Mutations in a nanobody designed against Lysinibacillus YjcQ

The target was the YjcQ protein from Lysinibacillus, or possibly one domain of it: MNKETIEKRKDLRMHLLIHLYEHYFKNKDKARYLRMKTEDIIADSETELAYKYLVDKGFVKNQSTSSITTLIITVDGIDFLESHILN

The starting nanobody, numbered sequentially along its chain, was: QVQLAETGGGLVQPGGARTLSCAASESISDLLAMGWYRQAPGKPRELVAEILITGFQMYGDSLKGRFTISRDNAANTVNLQMNNLAPEDTALYYCNAFKGRGFRLPYYWGQGTQVTVSS

Here is the predicted structure of the unmutated complex.
Amino acid sequence: MNKETIEKRKDLRMHLLIHLYEHYFKNKDKARYLRMKTEDIIADSETELAYKYLVDKGFVKNQSTSSITTLIITVDGIDFLESHILN
Amino acid sequence: QVQLAETGGGLVQPGGARTLSCAASESISDLLAMGWYRQAPGKPRELVAEILITGFQMYGDSLKGRFTISRDNAANTVNLQMNNLAPEDTALYYCNAFKGRGFRLPYYWGQGTQVTVSS
Repeated sequence: MNKETIEKRKDLRMHLLIHLYEHYFKNKDKARYLRMKTEDIIADSETELAYKYLVDKGFVKNQSTSSITTLIITVDGIDFLESHILN
Repeated sequence: QVQLAETGGGLVQPGGARTLSCAASESISDLLAMGWYRQAPGKPRELVAEILITGFQMYGDSLKGRFTISRDNAANTVNLQMNNLAPEDTALYYCNAFKGRGFRLPYYWGQGTQVTVSS
């Protein structure tokens, strides 16, 4: 595994987290959850791994079924972005 | 520094179609994401579509199906095919790119191309 692959994975994680941050603050109540077809995510292993990392890290909460993936950024994810990325 | 240039805007009749293209000053295979946002007067800018370097696509609410994003590596462009256009699709459409780089993530924007849908 080379440095370019490691950096691409780090950058992908942060991009997806930023997307969830923006979605959260542009919407209200249940619409703050991002819903996608589970099949679309699992078809792209790097995207699936990126979301799993964010969930395991505590930055994203996942309430998915076999057909629908439902994601929301957590307070920890918000704090991380605002303190380290979006400042 | 990535420079982005949008083309394909203009006037279109309701129900019509239009393809927007975004050319990048460096290889799009080196960009982690490229996509399109739009902004109508007096409204916040919103995501239309984005394609990641992996091929994963994200769309704004209710736009998937009518709008399709794609990469053309040979032309070094990212294209937005818009179908069944309606007056509510009237907006300034901006190309966007994300290159990545640690904690300060550089995003690049084009100047925008106007799409106007009217009879």

Every structure and binding outcome below was predicted by computation, and none was measured.

Round 1 combined p.Met58Phe in the binder's CDR2 with p.Phe103Gly in CDR3, and the variant was predicted to bind more tightly than the starting design. Met58 had rested against the target's His19, whereas Phe58 also reached Leu16 and Met36. Gly103 gave up Phe103's contact with target Ile85 and formed no lasting replacement. An aromatic ring filling a largely nonpolar site was a plausible source of the gain, but the two mutations were not tested apart. Both entered the baseline, the best design so far.

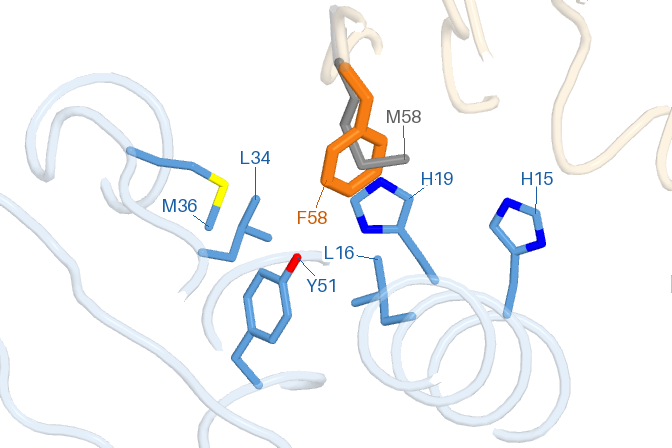
The binder's p.Met58Phe is shown with the old side chain in gray, the new one in orange and target residues, including Leu16, His19 and Met36, in blue. Throughout, dashed lines are the polar contacts of just the one model drawn; a bond that most other predictions lack is treated as absent in the text.

In round 2, p.Ile53Leu in CDR2 left predicted binding about the same. Either side chain only grazed target Lys8, so rearranging the branches of a peripheral residue probably had little to act on. The baseline kept Ile53.

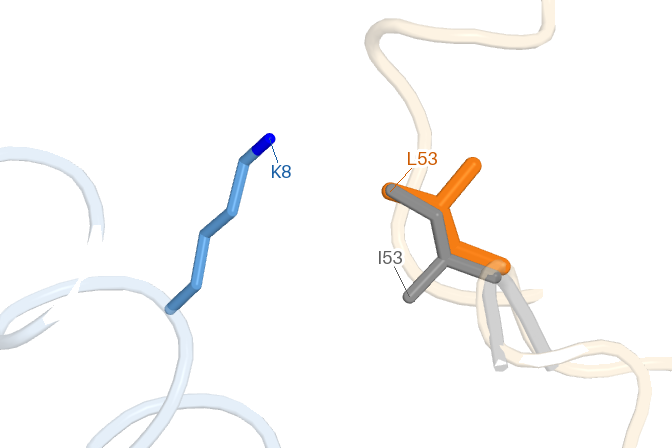
The p.Ile53Leu mutation is shown beside target Lys8.

Round 3 tried p.Phe58Trp, which was predicted to diminish binding sharply. Trp58 met the same target residues as Phe58, namely Leu16, His19 and Met36, so the contacts alone did not explain the loss. The larger indole may have fitted the site poorly. Phe58 stayed.

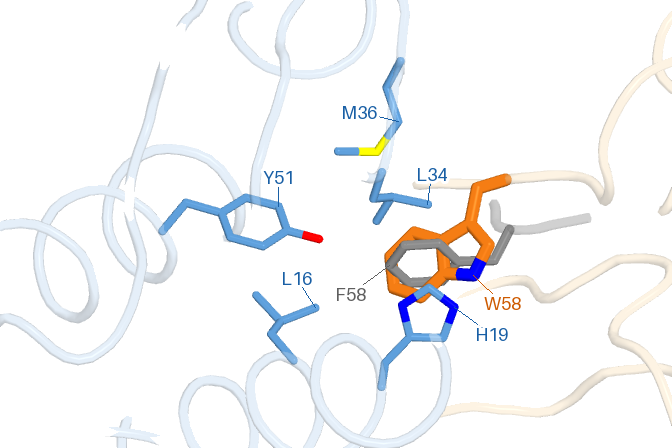
The p.Phe58Trp mutation is shown among target Leu16, His19, Leu34, Met36 and Tyr51.

Round 4 paired p.Leu32Arg in CDR1 with p.Phe56Tyr in CDR2, giving a variant far less likely to bind, by the model. In the baseline, Leu32 lay against target Asp11, Leu12 and His15, and Phe56 against Met36, Asp40, Ile41, Asp44 and Thr47. The variant could not be placed reliably on the target. A long charged chain or an added hydroxyl could have disturbed these packed sites, but neither could be singled out, and both were dropped.

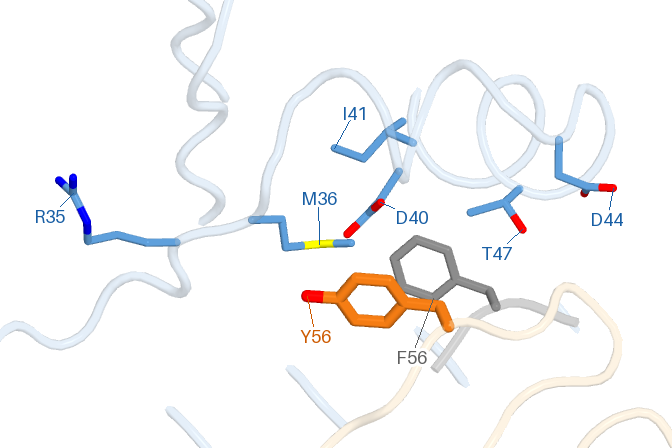
The p.Phe56Tyr mutation is shown near target Met36, Asp40, Ile41, Asp44 and Thr47.

With p.Phe56Asn and the CDR3 mutation p.Leu105Phe, the round 5 variant was predicted to bind much more weakly. Its position on the target was uncertain, leaving no new contacts to read. Asn56 removed most of the nonpolar surface that had faced target Met36 and Ile41, while Phe105 added bulk where leucine had touched Ile85. Either might have been responsible, and the baseline was unchanged.

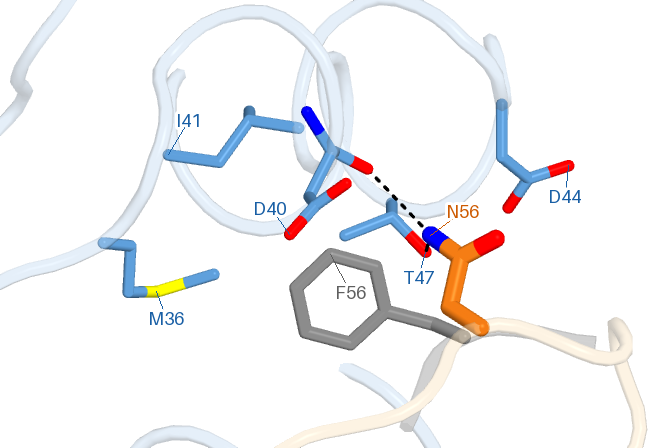
The p.Phe56Asn mutation is shown with target Met36, Asp40, Ile41, Asp44 and Thr47.

Round 6 made the single CDR2 mutation p.Glu50Thr, and a large loss of binding was predicted. Glu50 had both hydrogen-bonded to target His15 and lain against it, whereas the variant had no dependable bound arrangement. Threonine is shorter and uncharged, so it probably could not stand in for a carboxylate reaching the histidine ring. Glu50 was retained.

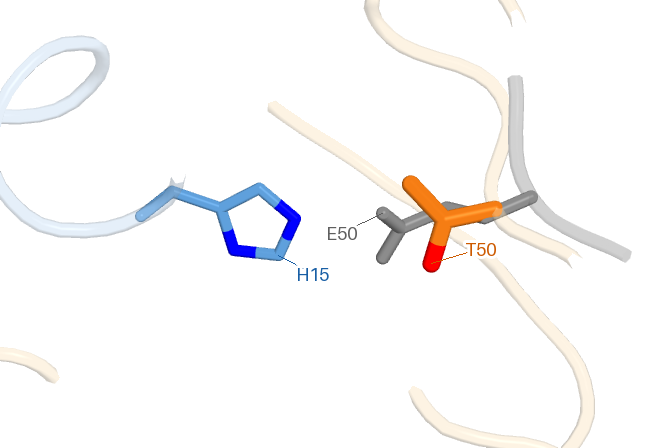
The p.Glu50Thr mutation is shown next to target His15.

In round 7, p.Phe56Arg made the nanobody far less likely to bind, by the model. No trustworthy complex emerged. Arginine might have seemed a natural partner for target Asp40 and Asp44, but Phe56 had also covered Met36, Ile41 and Thr47. The result suggested that nonpolar packing mattered more here than matching the nearby charges. The mutation was discarded.

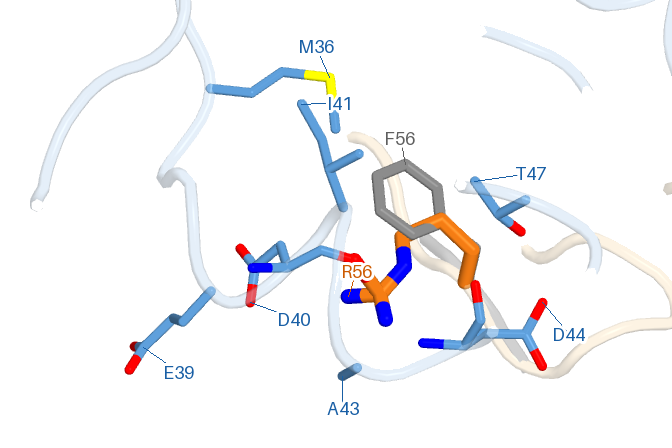
The p.Phe56Arg mutation is shown near target Met36, Glu39, Asp40, Ile41, Asp44 and Thr47.

Round 8 introduced p.Phe56Leu, which was predicted to boost binding. Leu56 kept the contacts with target Met36 and Asp40, let go of Ile41, Asp44 and Thr47, and reached Tyr51. Elsewhere, the binder's Leu52 came to rest against target His15 as its Ala33 lost that contact. A hydrogen bond from binder Thr54 to target Asp44 also disappeared, as did a salt bridge from framework Lys64 to target Asp40. A smaller but still hydrophobic side chain may have let CDR2 settle more comfortably, even at the cost of polar contacts. Leu56 joined the baseline.

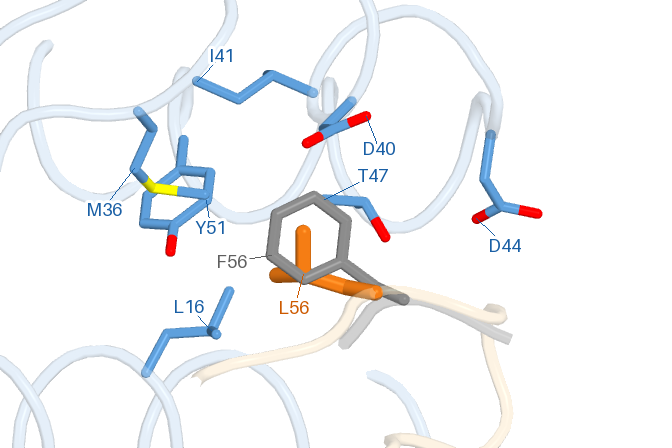
The p.Phe56Leu mutation is shown with target Met36, Asp40, Ile41, Asp44, Thr47 and Tyr51.

Round 9 exchanged the residues at two positions through p.Leu56Phe and p.Phe58Leu, and the result was predicted to bind more weakly. Phe56 added contacts with target Ile41 and Thr47, but Leu58 touched only His19, losing Leu16 and Met36. The binder's Leu52 also left target His15. Salt bridges from binder Glu46 to target Lys26 and from binder Lys64 to target Asp40 evidently did not compensate. Because restoring Phe56 itself undid the previous gain, the cost of Leu58 could not be separated out. The baseline kept Leu56 and Phe58.

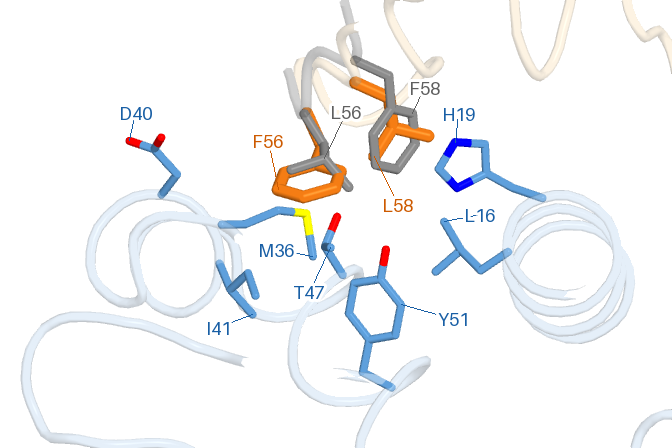
The p.Leu56Phe and p.Phe58Leu mutations are shown with target Leu16, His19, Met36, Asp40, Ile41, Thr47 and Tyr51.

For p.Gly102Val in CDR3, tested in round 10, the model predicted essentially no change in binding. The backbone of Gly102 had hydrogen-bonded to target Asp11, while Val102 only brushed that residue, and the binder's Tyr107 lost its packing against target His15. Neither interaction appeared indispensable in this setting. With nothing gained, Gly102 remained.

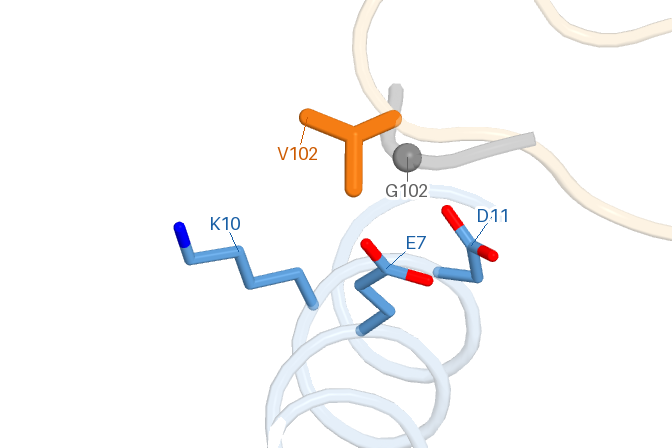
The p.Gly102Val mutation is shown near target Glu7, Lys10 and Asp11.

Round 11 tested p.Lys99Arg, also in CDR3, and the variant was predicted to bind about as tightly as the baseline. Both residues made only glancing contact with target Asp11, and binder Tyr107 again slipped off target His15. Trading one positive side chain for another at the margin of the interface probably changed little. Lys99 was kept.

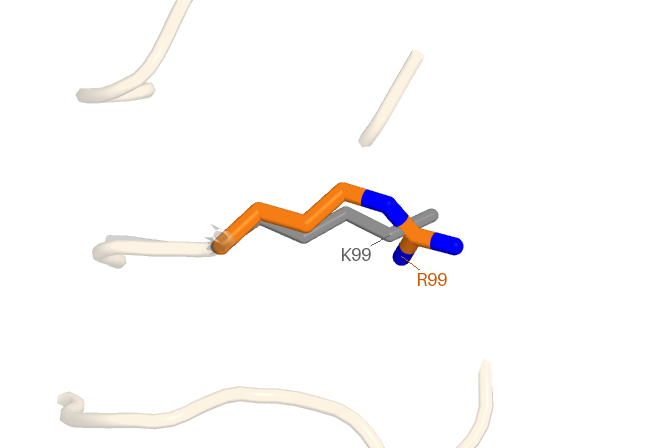
The p.Lys99Arg mutation is shown with no target residue close enough to be drawn.

The p.Phe58Tyr mutation of round 12 was predicted to diminish binding greatly. Tyr58 preserved the ring's contacts with target Leu16, His19 and Met36 and even added a hydrogen bond to Tyr51. However, binder Leu32 lost target Leu12, and binder Leu52 lost target His15, which Ala33 touched instead. Accommodating the hydroxyl may have pushed the surrounding interface out of place. Together with the tryptophan result, this suggested a site with little room for anything larger than phenylalanine. Phe58 stayed in the baseline.

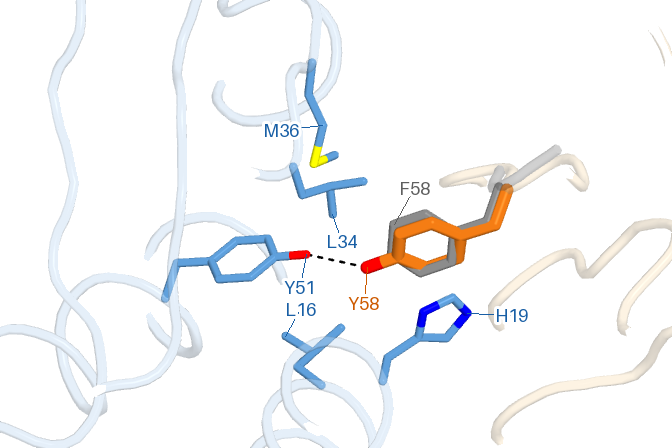
The p.Phe58Tyr mutation is shown among target Leu16, His19, Leu34, Met36 and Tyr51.

In round 13, the nanobody carrying p.Phe98Val in CDR3 was predicted to bind more tightly. Phe98 had pressed against target His15, which Val98 hardly reached. Meanwhile, the binder's Leu105 gained contacts with target Asp11 and His15, and its Tyr107 lost contact with His15. Removing the bulky ring seemed to make room for Leu105 to lie along the target helix, so the benefit may have come through another residue in the loop. Val98 was carried forward.

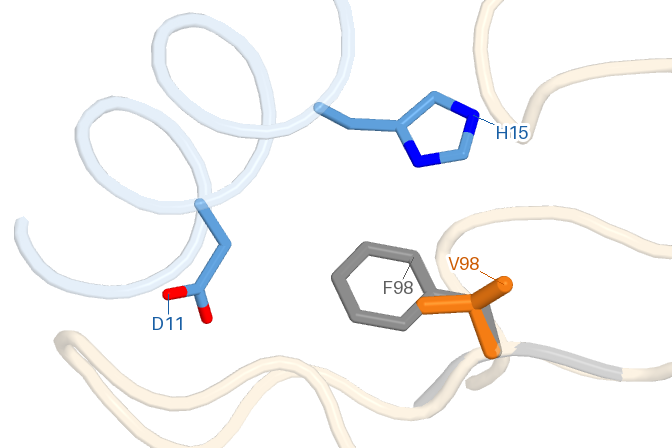
The p.Phe98Val mutation is shown beside target Asp11 and His15.

Round 14 brought together p.Arg101Ser and p.Pro106Ser in CDR3, and the pair was predicted to boost binding. Ser101 kept the backbone hydrogen bond that Arg101 had made to target Asp11, an interaction that did not require the arginine side chain. Neither proline nor serine at 106 had a persistent target contact, but binder Val98 now sat more fully against target His15. The loop may have relaxed into a better fit, although the contacts said little about why or about which mutation mattered. Both entered the baseline.

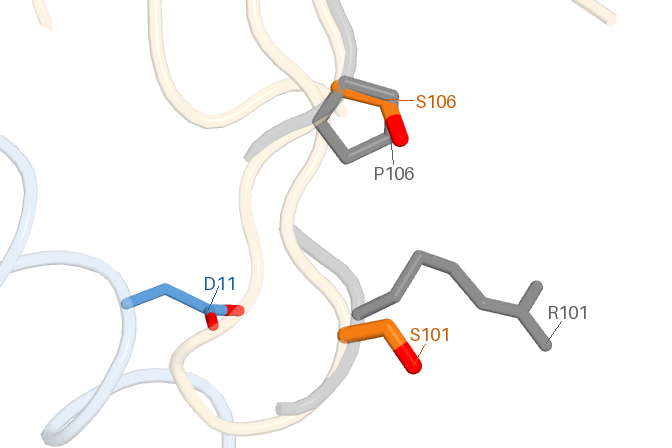
The p.Arg101Ser and p.Pro106Ser mutations are shown with target Asp11.

Round 15 combined p.Thr54Asn in CDR2 with p.Gly100Asp in CDR3, and the model rated the variant far less likely to bind. By this stage Thr54 lay against target Leu12 and Asp44 and hydrogen-bonded to Thr47, while Gly100 only skimmed Asp11. The variant could not be docked with any certainty. Asn54 may have spoiled threonine's mix of packing and hydrogen bonding, or Asp100 may have been repelled by target Asp11 or constrained the loop. Neither was kept.

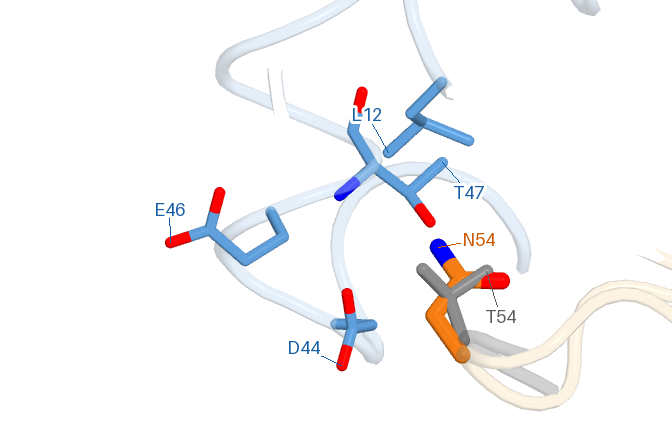
The p.Thr54Asn mutation is shown near target Leu12, Asp44, Glu46 and Thr47, with the variant laid onto the baseline's pose.

Round 16 made p.Leu52Phe in CDR2 and p.Leu105Thr in CDR3, and this design was predicted to bind far more weakly. Phe52 kept leucine's contact with target His15 and extended to Leu16, while the binder's Phe58 lost Leu16. Thr105 had no stable hold on the target, where Leu105 had covered Asp11, Met14 and His15. Crowding between the two rings and the loss of leucine's nonpolar reach were both plausible causes. The baseline retained both leucines.

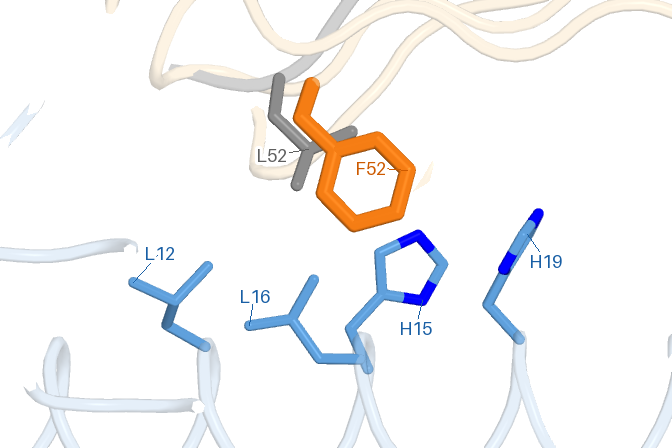
The p.Leu52Phe mutation is shown with target Leu12, His15, Leu16 and His19.

In round 17, p.Leu52Ile together with p.Leu56Arg was predicted to diminish binding severely. Ile52 only grazed target Leu12, His15 and Thr47, in place of leucine's firm contact with His15. Arg56 formed a salt bridge with target Asp40 but lost Met36. Binder Thr54 traded its contacts with target Leu12 and Thr47 for a hydrogen bond to Asp44, Ile53 moved against target Lys8, and Val98 lost its packing on target His15. The result agreed with arginine's earlier showing at 56, though Ile52 may have contributed. Both mutations were dropped.

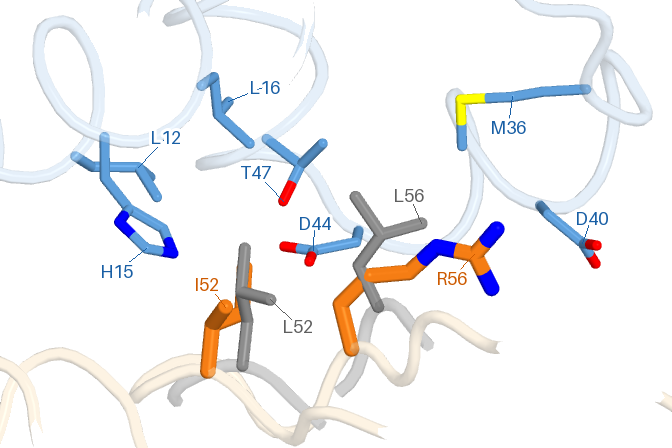
The p.Leu56Arg and p.Leu52Ile mutations are shown with target Leu12, His15, Leu16, Met36, Asp40, Asp44 and Thr47.

The best design overall was the round 14 baseline, carrying p.Phe56Leu, p.Met58Phe, p.Phe98Val, p.Arg101Ser, p.Phe103Gly and p.Pro106Ser. It was predicted to bind far more tightly than the starting nanobody, with a confidently modelled interface, and its sequence was: QVQLAETGGGLVQPGGARTLSCAASESISDLLAMGWYRQAPGKPRELVAEILITGLQFYGDSLKGRFTISRDNAANTVNLQMNNLAPEDTALYYCNAVKGSGGRLSYYWGQGTQVTVSS

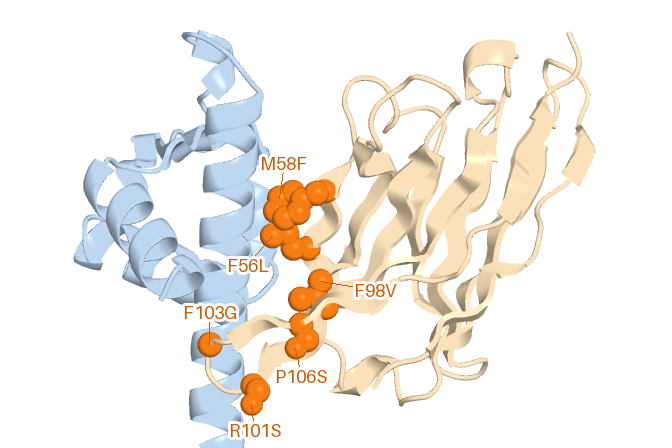
The whole final complex is shown with the target in pale blue, the binder in pale orange and the side chains that differ from the start as orange spheres.

The predictions favored a binder that wrapped the target helix running through Asp11, Leu12, Met14, His15, Leu16 and His19. Target His15 was central, receiving a hydrogen bond from binder Glu50 and nonpolar contacts from Leu32, Leu52, Val98 and Leu105. Glutamate at 50 was strongly preferred to threonine, and valine at 98 was preferred to phenylalanine. The leucines at 32, 52 and 105 appeared worth preserving, although they were only ever changed alongside other mutations. Target Asp11 was held by the backbones of binder Ser101, Gly102 and Gly103, without needing a salt bridge.

On the CDR2 side, the predictions favored phenylalanine at binder position 58, against target Leu16, His19 and the strand residue Met36, and leucine at 56, against Met36 and Asp40. Binder Thr54 supplied a small side chain that both packed and hydrogen-bonded to target Thr47. The predictions argued against tyrosine or tryptophan at 58 and arginine at 56, and showed no benefit from conservative swaps at the peripheral positions 53 and 99. Overall, they favored closely fitting nonpolar side chains around the Glu50 hydrogen bond over extra bulk or added polar contacts that came at the expense of packing.